Researcher: What is the target, and which surface does the binder sit on?

Modeller: It is a homing endonuclease LAGLIDADG domain-containing protein from the Parcubacteria group, possibly one domain of it. Homing endonucleases are enzymes that cut DNA at specific sites. The surface in question is rich in lysine and arginine, with a greasy patch of aromatic residues, leucine and proline beside the charge. Every structure here is a computer prediction, and so is every verdict on binding; nothing has been measured at the bench.

Researcher: These are the sequences, numbered along each chain.
Target: MPLRLSKKQRDILIGTILGDASIESCKKEDRIQINHSDKQKEYVFWKYQHLKEWTLSPPRRIGYKDKRIGKINWGWRFRTFSHPEFTQYKKIFYSGRKKIIPSNIKDLLVSPLSLAVWYMDDGKKRPDCRGAYLDTICFSKEEQTRLIDCLRNNFQLVNTKLHWNGDGYHIYIPYISIDRFKELIKDFVIPSLAYKLPYTRNDFLPKRQKMVVQNPS
Starting binder, 89 residues: MRRELIELLEEILRMVRKALKDDSDDFEDTREDLEQMKKDLEIILKELKRGSKPSYTDAEYFYYFQTAKRRLEKFLRFIKERRRRRDDD

Predicted structure:
Amino acid sequence: MPLRLSKKQRDILIGTILGDASIESCKKEDRIQINHSDKQKEYVFWKYQHLKEWTLSPPRRIGYKDKRIGKINWGWRFRTFSHPEFTQYKKIFYSGRKKIIPSNIKDLLVSPLSLAVWYMDDGKKRPDCRGAYLDTICFSKEEQTRLIDCLRNNFQLVNTKLHWNGDGYHIYIPYISIDRFKELIKDFVIPSLAYKLPYTRNDFLPKRQKMVVQNPS
Amino acid sequence: MRRELIELLEEILRMVRKALKDDSDDFEDTREDLEQMKKDLEIILKELKRGSKPSYTDAEYFYYFQTAKRRLEKFLRFIKERRRRRDDD
Repeated sequence: MPLRLSKKQRDILIGTILGDASIESCKKEDRIQINHSDKQKEYVFWKYQHLKEWTLSPPRRIGYKDKRIGKINWGWRFRTFSHPEFTQYKKIFYSGRKKIIPSNIKDLLVSPLSLAVWYMDDGKKRPDCRGAYLDTICFSKEEQTRLIDCLRNNFQLVNTKLHWNGDGYHIYIPYISIDRFKELIKDFVIPSLAYKLPYTRNDFLPKRQKMVVQNPS
Repeated sequence: MRRELIELLEEILRMVRKALKDDSDDFEDTREDLEQMKKDLEIILKELKRGSKPSYTDAEYFYYFQTAKRRLEKFLRFIKERRRRRDDD
């Protein structure tokens, strides 16, 4: 019997395809490639443990020579084997070699687990206030609008919008929604990435170069 | 422990090489998947035989490659089942 992706595996896959994973074409079928830096070794292995039924080799350490600084940048990579399940996702999320946001994303991005994985891949908290970003600069404004509609309607992250960062637009989850956002994802964020979780109403805020106590003592 | 790890990896590599010999062009992507596993194993085995510092402890390698062996066995059984069903149709 061919393998089927579990709900948990589909939720993780959708999140990481929106983020850092790639879908590679083979001759007839496609496969998932997961690659993260050495600092995120635990995150690569977390994904592997959930997807290992779809793999042959475990994650392997790989080196990338960075000619600008004359150093090797180390990372970890694993691949799934090829399968029609992954080809289905290639057809949804790709136009040729370019990753896209499908018109039916609202039917796909529905799980808090998907949102958490996407955030673990591409998320950043604001360091000095109660907000968070998802790095979506590679997508068109129309595609980012589809994602924002999805965040608003499926997750009730009201007032989610685009912010300009000097190079392009990315998605901003504002103060009014940040407590809900953290509640949606916190139980899925692995310990080594807990630093990404945003500050909420009950948290102290550090200053940019100094610690700032916002609570009355 | 290094010797036993090398023996485990060589056993897995023999299984992959046998499967590539037995594999016809019936399932081209399966062949590519096995070729990728072969390449990964050859790289790791070369590093271990050279005495290079491994990416994992020996215990971690045993755990992950015993798991990989079980995954390979299931994968090969799955290919055999697919081939049988196609031939029956």
How does this first parent sit on the site?

Modeller: Its acids face the charge. On the binder, Asp29 lies along target Cys26, Lys27 and Lys28, Asp33 hydrogen-bonds to target Ser82, and Asp40 forms a salt bridge with target Arg60. Its aromatics cover the greasy patch: Tyr56 on Phe45 and Trp76, Tyr64 on Phe45, Tyr48 and Pro58, and Phe75 on Leu56 and Phe81.

Researcher: Take a double swap first, D29A with Y64R. Asp29 is in the loop before helix 2, and its side chain hydrogen-bonds to the backbone of target Lys27, Lys28 and Glu29. Tyr64 is on helix 3, against Phe45, Tyr48 and Pro58. How does the design fare?

Modeller: It is expected to be a much weaker binder, so the parent stays. The prediction finds no dependable placement for it, so there are no new contacts to read. Ala29 has no charge to offer the lysines, and Arg64 brings positive charge to an aromatic patch, but the pair can't be split into separate costs.

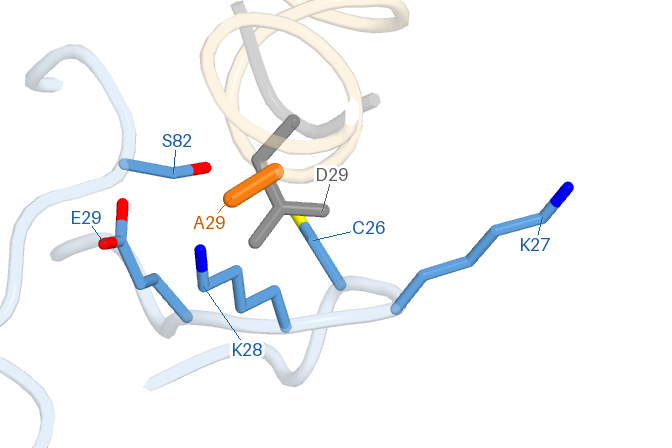
Close-up of D29A, with the old side chain in gray, the new one in orange and target residues Cys26, Lys27, Lys28, Glu29 and Ser82 in blue. Each close-up shows one of several predicted models, with close polar atoms joined by dashes; the text counts only contacts that most of the models share.

Researcher: Next, L72M on helix 3. Leu72 only grazes target Leu56. Does a swap between two greasy side chains matter there?

Modeller: The design scores far below the parent and is dropped. The binder settles in a different pose, in which Met72 has no steady contact with the target. So slight a change in chemistry doesn't explain so large a loss, and the contacts offer no clear reason.

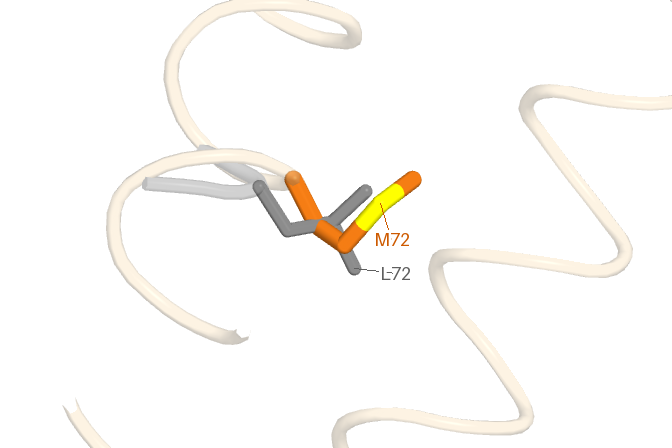
Close-up of L72M, with the old binder laid onto the new pose; no target residue is close enough to be drawn.

Researcher: What about D29F alone? It puts a large aromatic where Asp29 meets the lysine loop and bonds to its backbone.

Modeller: Affinity is expected to be sharply reduced, and the parent is kept. Again no trustworthy pose emerges. Phe29 can neither balance the positive charge of Lys27 and Lys28 nor hydrogen-bond through its side chain, which probably counts against it.

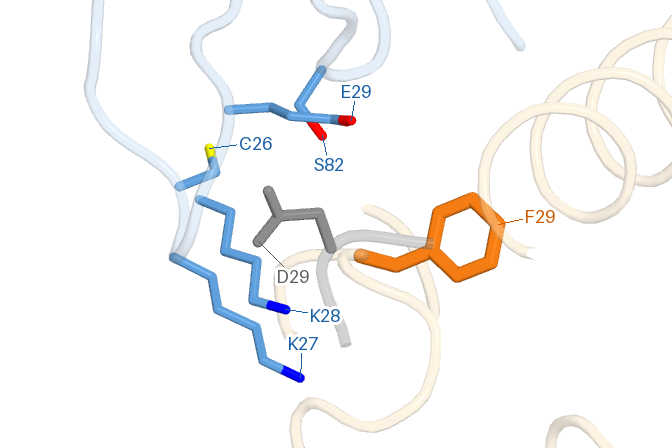
Close-up of D29F, with target residues Cys26, Lys27, Lys28, Glu29 and Ser82.

Researcher: Then F75Y, on helix 3. Phe75 packs against target Leu56 and Phe81, and the swap adds only a hydroxyl.

Modeller: That hydroxyl goes with a large predicted loss of binding, and the parent is unchanged. Tyr75 still rests on Leu56 and Phe81, but the pose shifts. Binder Asp29 gives up its bonds to the backbone of Lys27 and Lys28, and gains others to Ser82 and Arg31. A likely reason is that a polar group suits this greasy contact poorly.

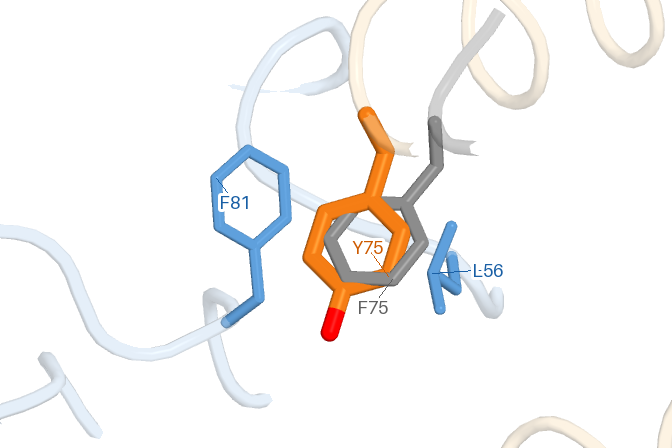
Close-up of F75Y, with target residues Leu56 and Phe81.

Researcher: F27Y makes the same kind of change in the loop before helix 2, where Phe27 has no steady contact with the target. Does it behave the same way?

Modeller: No, this design scores about level with the parent, and it isn't carried forward. Tyr27 doesn't reach the target either. Elsewhere, the backbone of binder Ser55 gains a hydrogen bond to Lys41, and a bond to the backbone of Pro59 passes from Tyr56 to Tyr61. With no contact at stake, a near-neutral result is unsurprising.

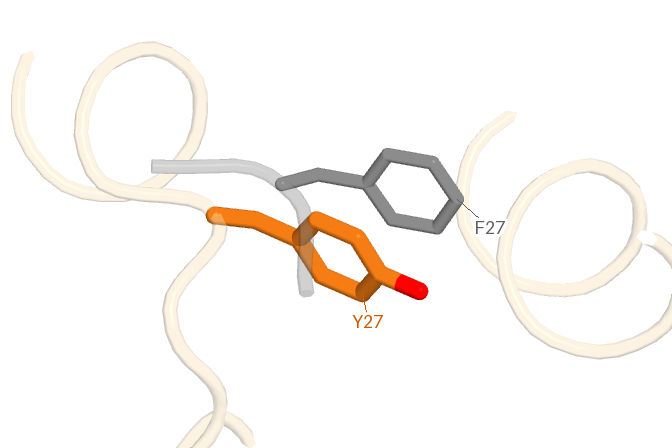
Close-up of F27Y; no target residue is close enough to be drawn.

Researcher: Now F65L on helix 3, where Phe65 lies against target Pro58.

Modeller: The design is predicted to bind far less well, so the parent holds its place. No reliable pose comes out, so Leu65 can't be assigned any contacts. Leucine is still greasy but lacks the flat aromatic ring, which may suit proline better.

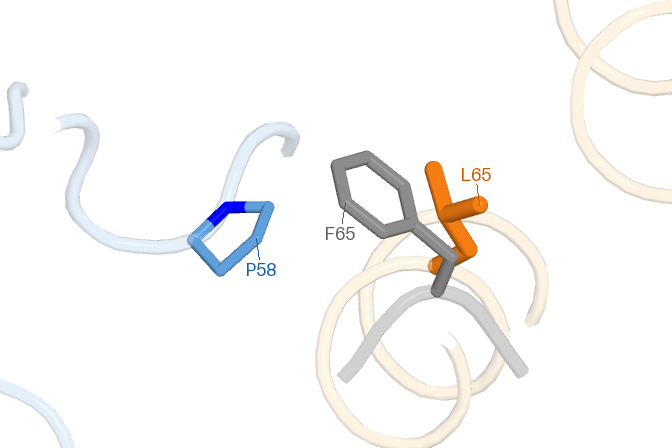
Close-up of F65L, with the variant laid onto the earlier design's pose and target residue Pro58 drawn.

Researcher: Q36A is on helix 2. Gln36 packs on target Arg79 and hydrogen-bonds to it, and alanine can't make that bond. What happens?

Modeller: The swap is predicted to improve binding, and this design becomes the new parent. Ala36 just brushes Arg31 and Arg79. On helix 3, binder Arg71 now hydrogen-bonds to Tyr48 and to the backbone of Thr55, while Ser55 leaves Arg61 and Tyr56 drops its bond to Pro59. The bond to Arg79 seems to have been worth little, though the contacts don't settle why losing it helps.

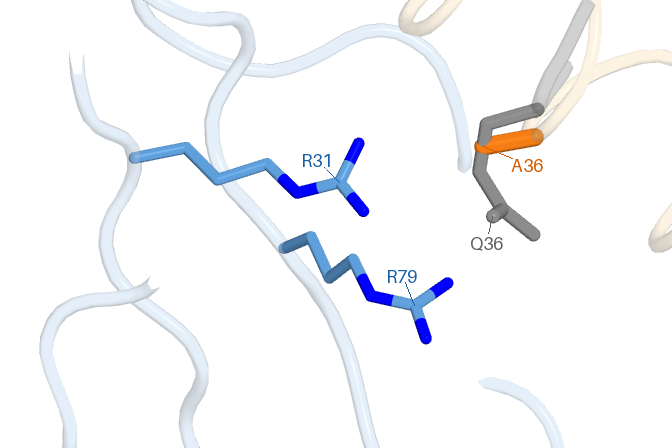
Close-up of Q36A, with target residues Arg31 and Arg79.

Researcher: With Ala36 in the parent, try I43A, further along helix 2. Ile43 packs on target Arg60.

Modeller: No real change in affinity is expected, and the parent stays as it is. Ala43 still touches Arg60, and Tyr61 picks up a hydrogen bond to the backbone of Pro59. Greasy bulk probably earns little against a charged arginine.

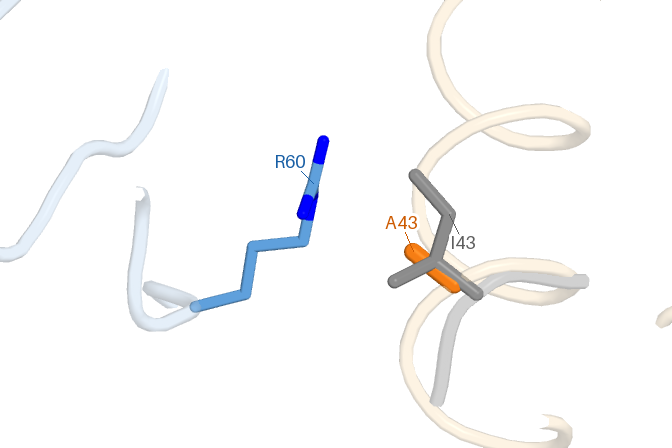
Close-up of I43A, with target residue Arg60.

Researcher: F65L returns, this time in the Ala36 parent and paired with F78D. Phe65 still packs on Pro58, and Phe78, near the end of helix 3, packs on target Met1.

Modeller: The pair comes out roughly even with the parent, which is retained. Leu65 keeps its contact with Pro58, whereas Asp78 has no steady one. Glu32 gains contact with Cys26, but salt bridges from Glu28 to Lys27 and from Asp33 to Arg31 disappear, as does Arg71's bond to Tyr48. Leu65 is evidently tolerable in this setting, though F78D may be masking a cost.

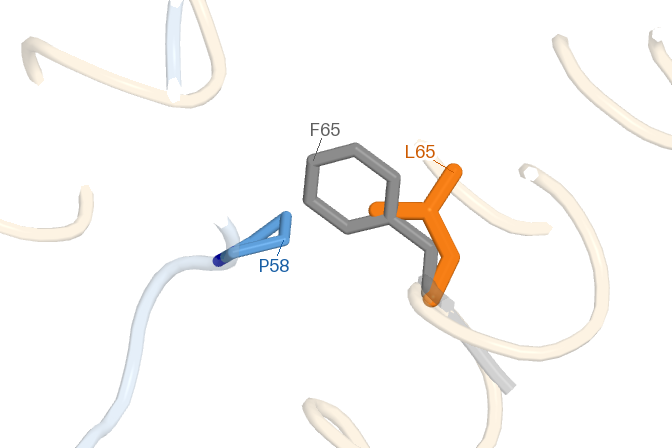
Close-up of F65L, with target residue Pro58.

Researcher: Next come E32D and S55K together. Glu32, on helix 2, barely meets Cys26, Lys27 and Arg31. Ser55, in the loop before helix 3, packs on Trp76, and its backbone hydrogen-bonds to Lys41.

Modeller: This design is expected to be a far weaker binder, and the parent remains. No credible pose is found, so neither new side chain has contacts to report. Lys55 would bring positive charge near Lys41, a plausible source of repulsion, but E32D can't be cleared of blame.

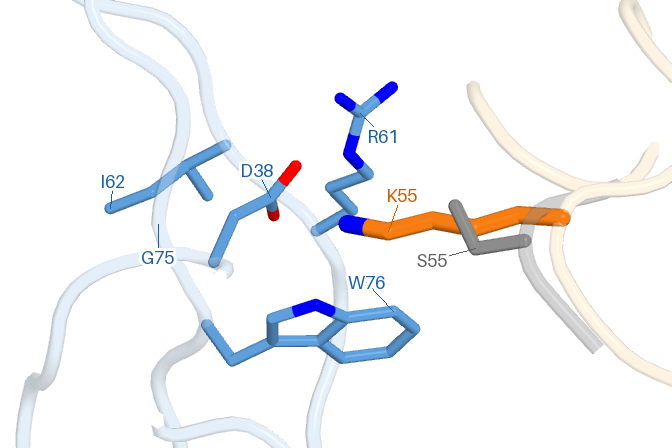
Close-up of S55K, with the variant laid onto the earlier design's pose and target residues Asp38, Arg61, Ile62, Gly75 and Trp76 drawn.

Researcher: R71N and F78M are both on helix 3. Arg71 hydrogen-bonds to Tyr48, to Thr55 and to the backbone of Lys52 and Thr55, and it packs on Lys52 and Glu53. Phe78 packs on Met1. What does the pair do?

Modeller: Together they are expected to enhance affinity, and the design takes over as the parent. Asn71 keeps the bonds to the backbone of Lys52 and Thr55, and Met78 moves onto Phe81 and His83. In the loop, Asp26 replaces Glu28 as the salt-bridge partner of Lys27. Asn71 also takes a positive charge away from Lys52, which may help, but the gain belongs to the pair.

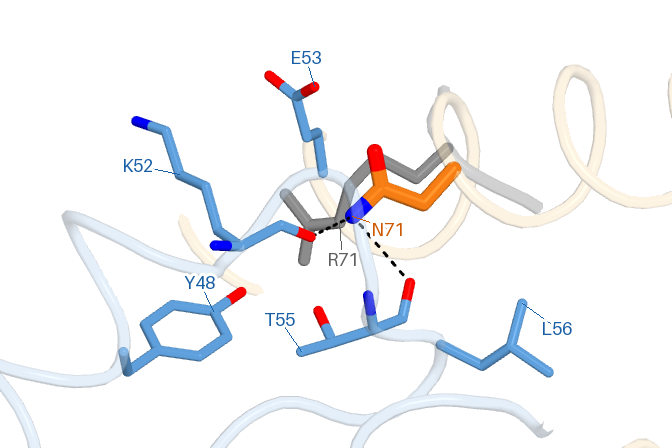
Close-up of R71N, with target residues Tyr48, Lys52, Glu53, Thr55 and Leu56.

Researcher: In that parent, what of Y63F with T67H, one turn apart on helix 3? Tyr63 hydrogen-bonds to target Gln49 and Lys52, while Thr67 barely meets Tyr48 and Lys52.

Modeller: The predicted loss is large, and the parent is untouched. Phe63 has no steady contact, and His67 does no more than Thr67 did. Asp26 also loses its salt bridge and backbone bond to Lys27. Phe63 lacks the hydroxyl needed for Tyr63's hydrogen bonds, a likely part of the cost, but this design can't separate the two swaps.

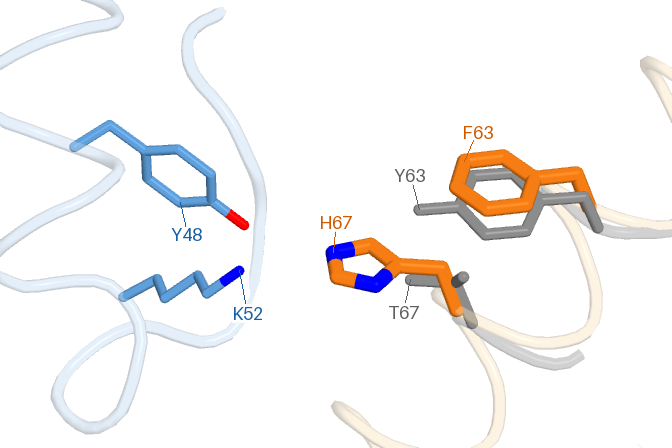
Close-up of Y63F and T67H, with the old binder laid onto the new pose and target residues Tyr48 and Lys52 drawn.

Researcher: P54T is in the loop before helix 3, where Pro54 has no steady contact with the target. Is it a free position?

Modeller: Apparently not: the design scores far below the parent and goes no further. Thr54 doesn't touch the target either, but Asp40 loses its packing on Arg60 and its salt bridge with Arg77, and Asp26 loses its backbone bond to Lys27. Proline is the stiffer residue, so the loop may hold its shape less well without it.

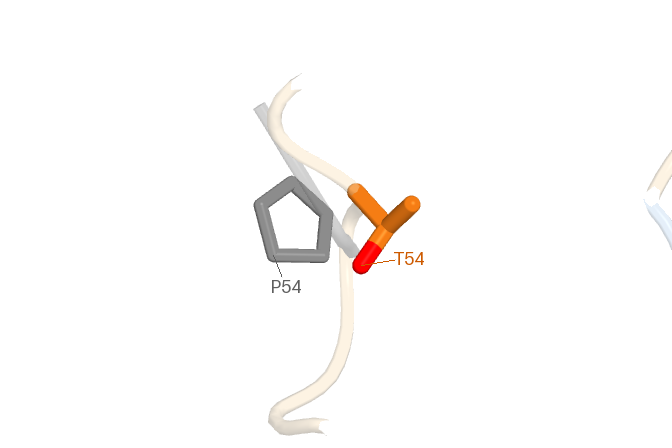
Close-up of P54T; no target residue is close enough to be drawn.

Researcher: And T67H by itself, with Tyr63 left in place? Thr67 makes only marginal contact with Tyr48 and Lys52.

Modeller: It is predicted to impair binding, though less severely than the pair with Y63F, and the parent stands. His67 now packs on Lys52, while Asp26 loses its salt bridge with Lys27. Histidine can carry some positive charge, a poor match for a lysine. The gap between the two designs suggests that losing Tyr63's hydroxyl adds a cost of its own.

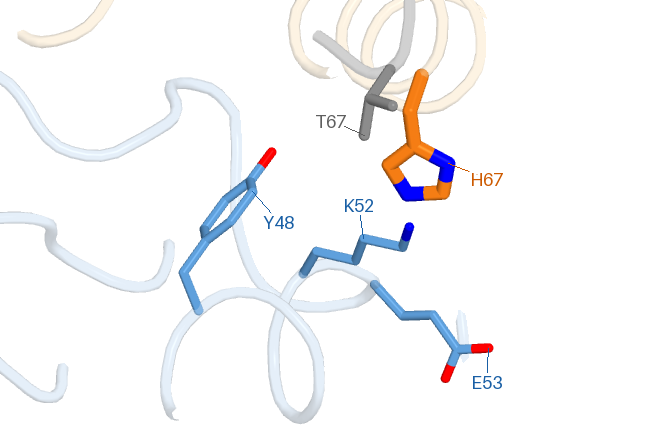
Close-up of T67H, with target residues Tyr48, Lys52 and Glu53.

Researcher: M37Q is on helix 2, where Met37 packs on target Leu56. Can glutamine do that job?

Modeller: Not as well, it seems: this design is expected to be a weaker binder, and the parent is kept. Gln37 still packs on Leu56 and even hydrogen-bonds to its backbone, while Asp26 loses both its links to Lys27. A polar side chain is probably a poorer partner for leucine, and the added bond doesn't make up for it.

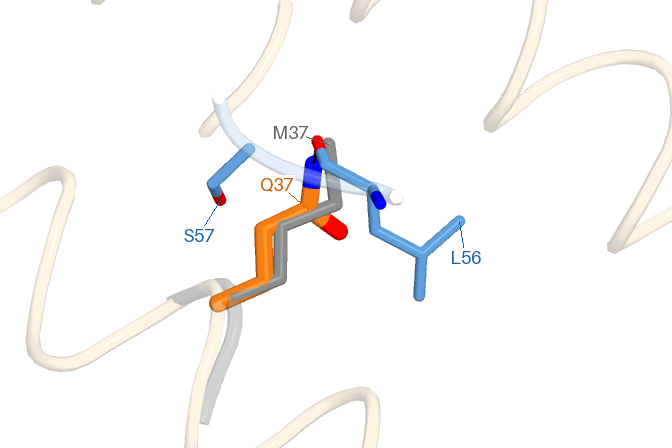
Close-up of M37Q, with target residues Leu56 and Ser57.

Researcher: Which design is the best overall, then?

Modeller: The one carrying Q36A, R71N and F78M, which is predicted to bind better than the starting design.
Best design: MRRELIELLEEILRMVRKALKDDSDDFEDTREDLEAMKKDLEIILKELKRGSKPSYTDAEYFYYFQTAKRNLEKFLRMIKERRRRRDDD

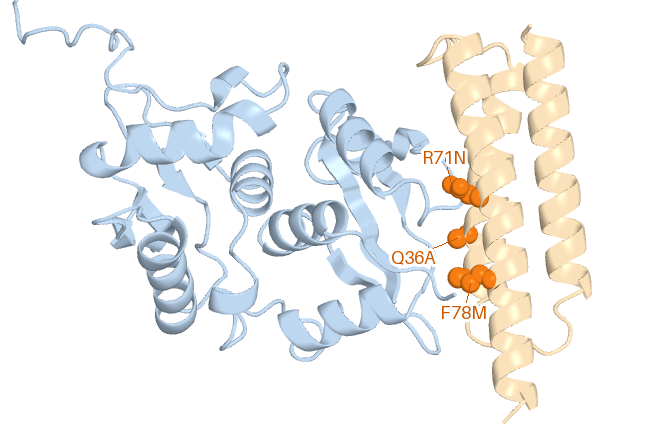
The whole final complex, with the target in pale blue, the binder in pale orange and the side chains that differ from the start as orange spheres.

Researcher: What does this target want from a binder?

Modeller: The predictions favor acids facing the basic surface. Asp29 looks hard to replace: D29F alone costs a great deal, and D29A does too, though alongside Y64R. In the best design, Asp26 pairs with Lys27, Glu32 with Arg31, and Asp40 with Arg60 and Arg77, while Asp33 bonds to Ser82. Asp26, Asp33 and Asp40 are never swapped, so their value is read from contacts alone.

The greasy patch calls for greasy or aromatic side chains. Phe75 is favored over tyrosine against Leu56 and Phe81, and Met37 over glutamine against Leu56. Tyr56 and Tyr64 cover Phe45 and its neighbors, but Tyr56 is untested and Tyr64 is changed only alongside Asp29. Phe65 is less clear, since leucine fails badly in one setting and passes in another beside F78D. Leu72 is best left alone, though the reason is obscure.

Around Lys52, Tyr63 appears useful for its hydrogen bonds, and Thr67 is preferred to histidine. Asn71 and Met78 are favored as a pair. Position 36 does better with a small alanine, and position 43 accepts either isoleucine or alanine.

What to avoid is added positive charge near the lysines and arginines, polar groups pressed into the greasy patch, and the assumption that a residue without contacts is free to change. Phe27 does tolerate tyrosine, but Pro54 touches nothing on the target and its loss is still predicted to be costly.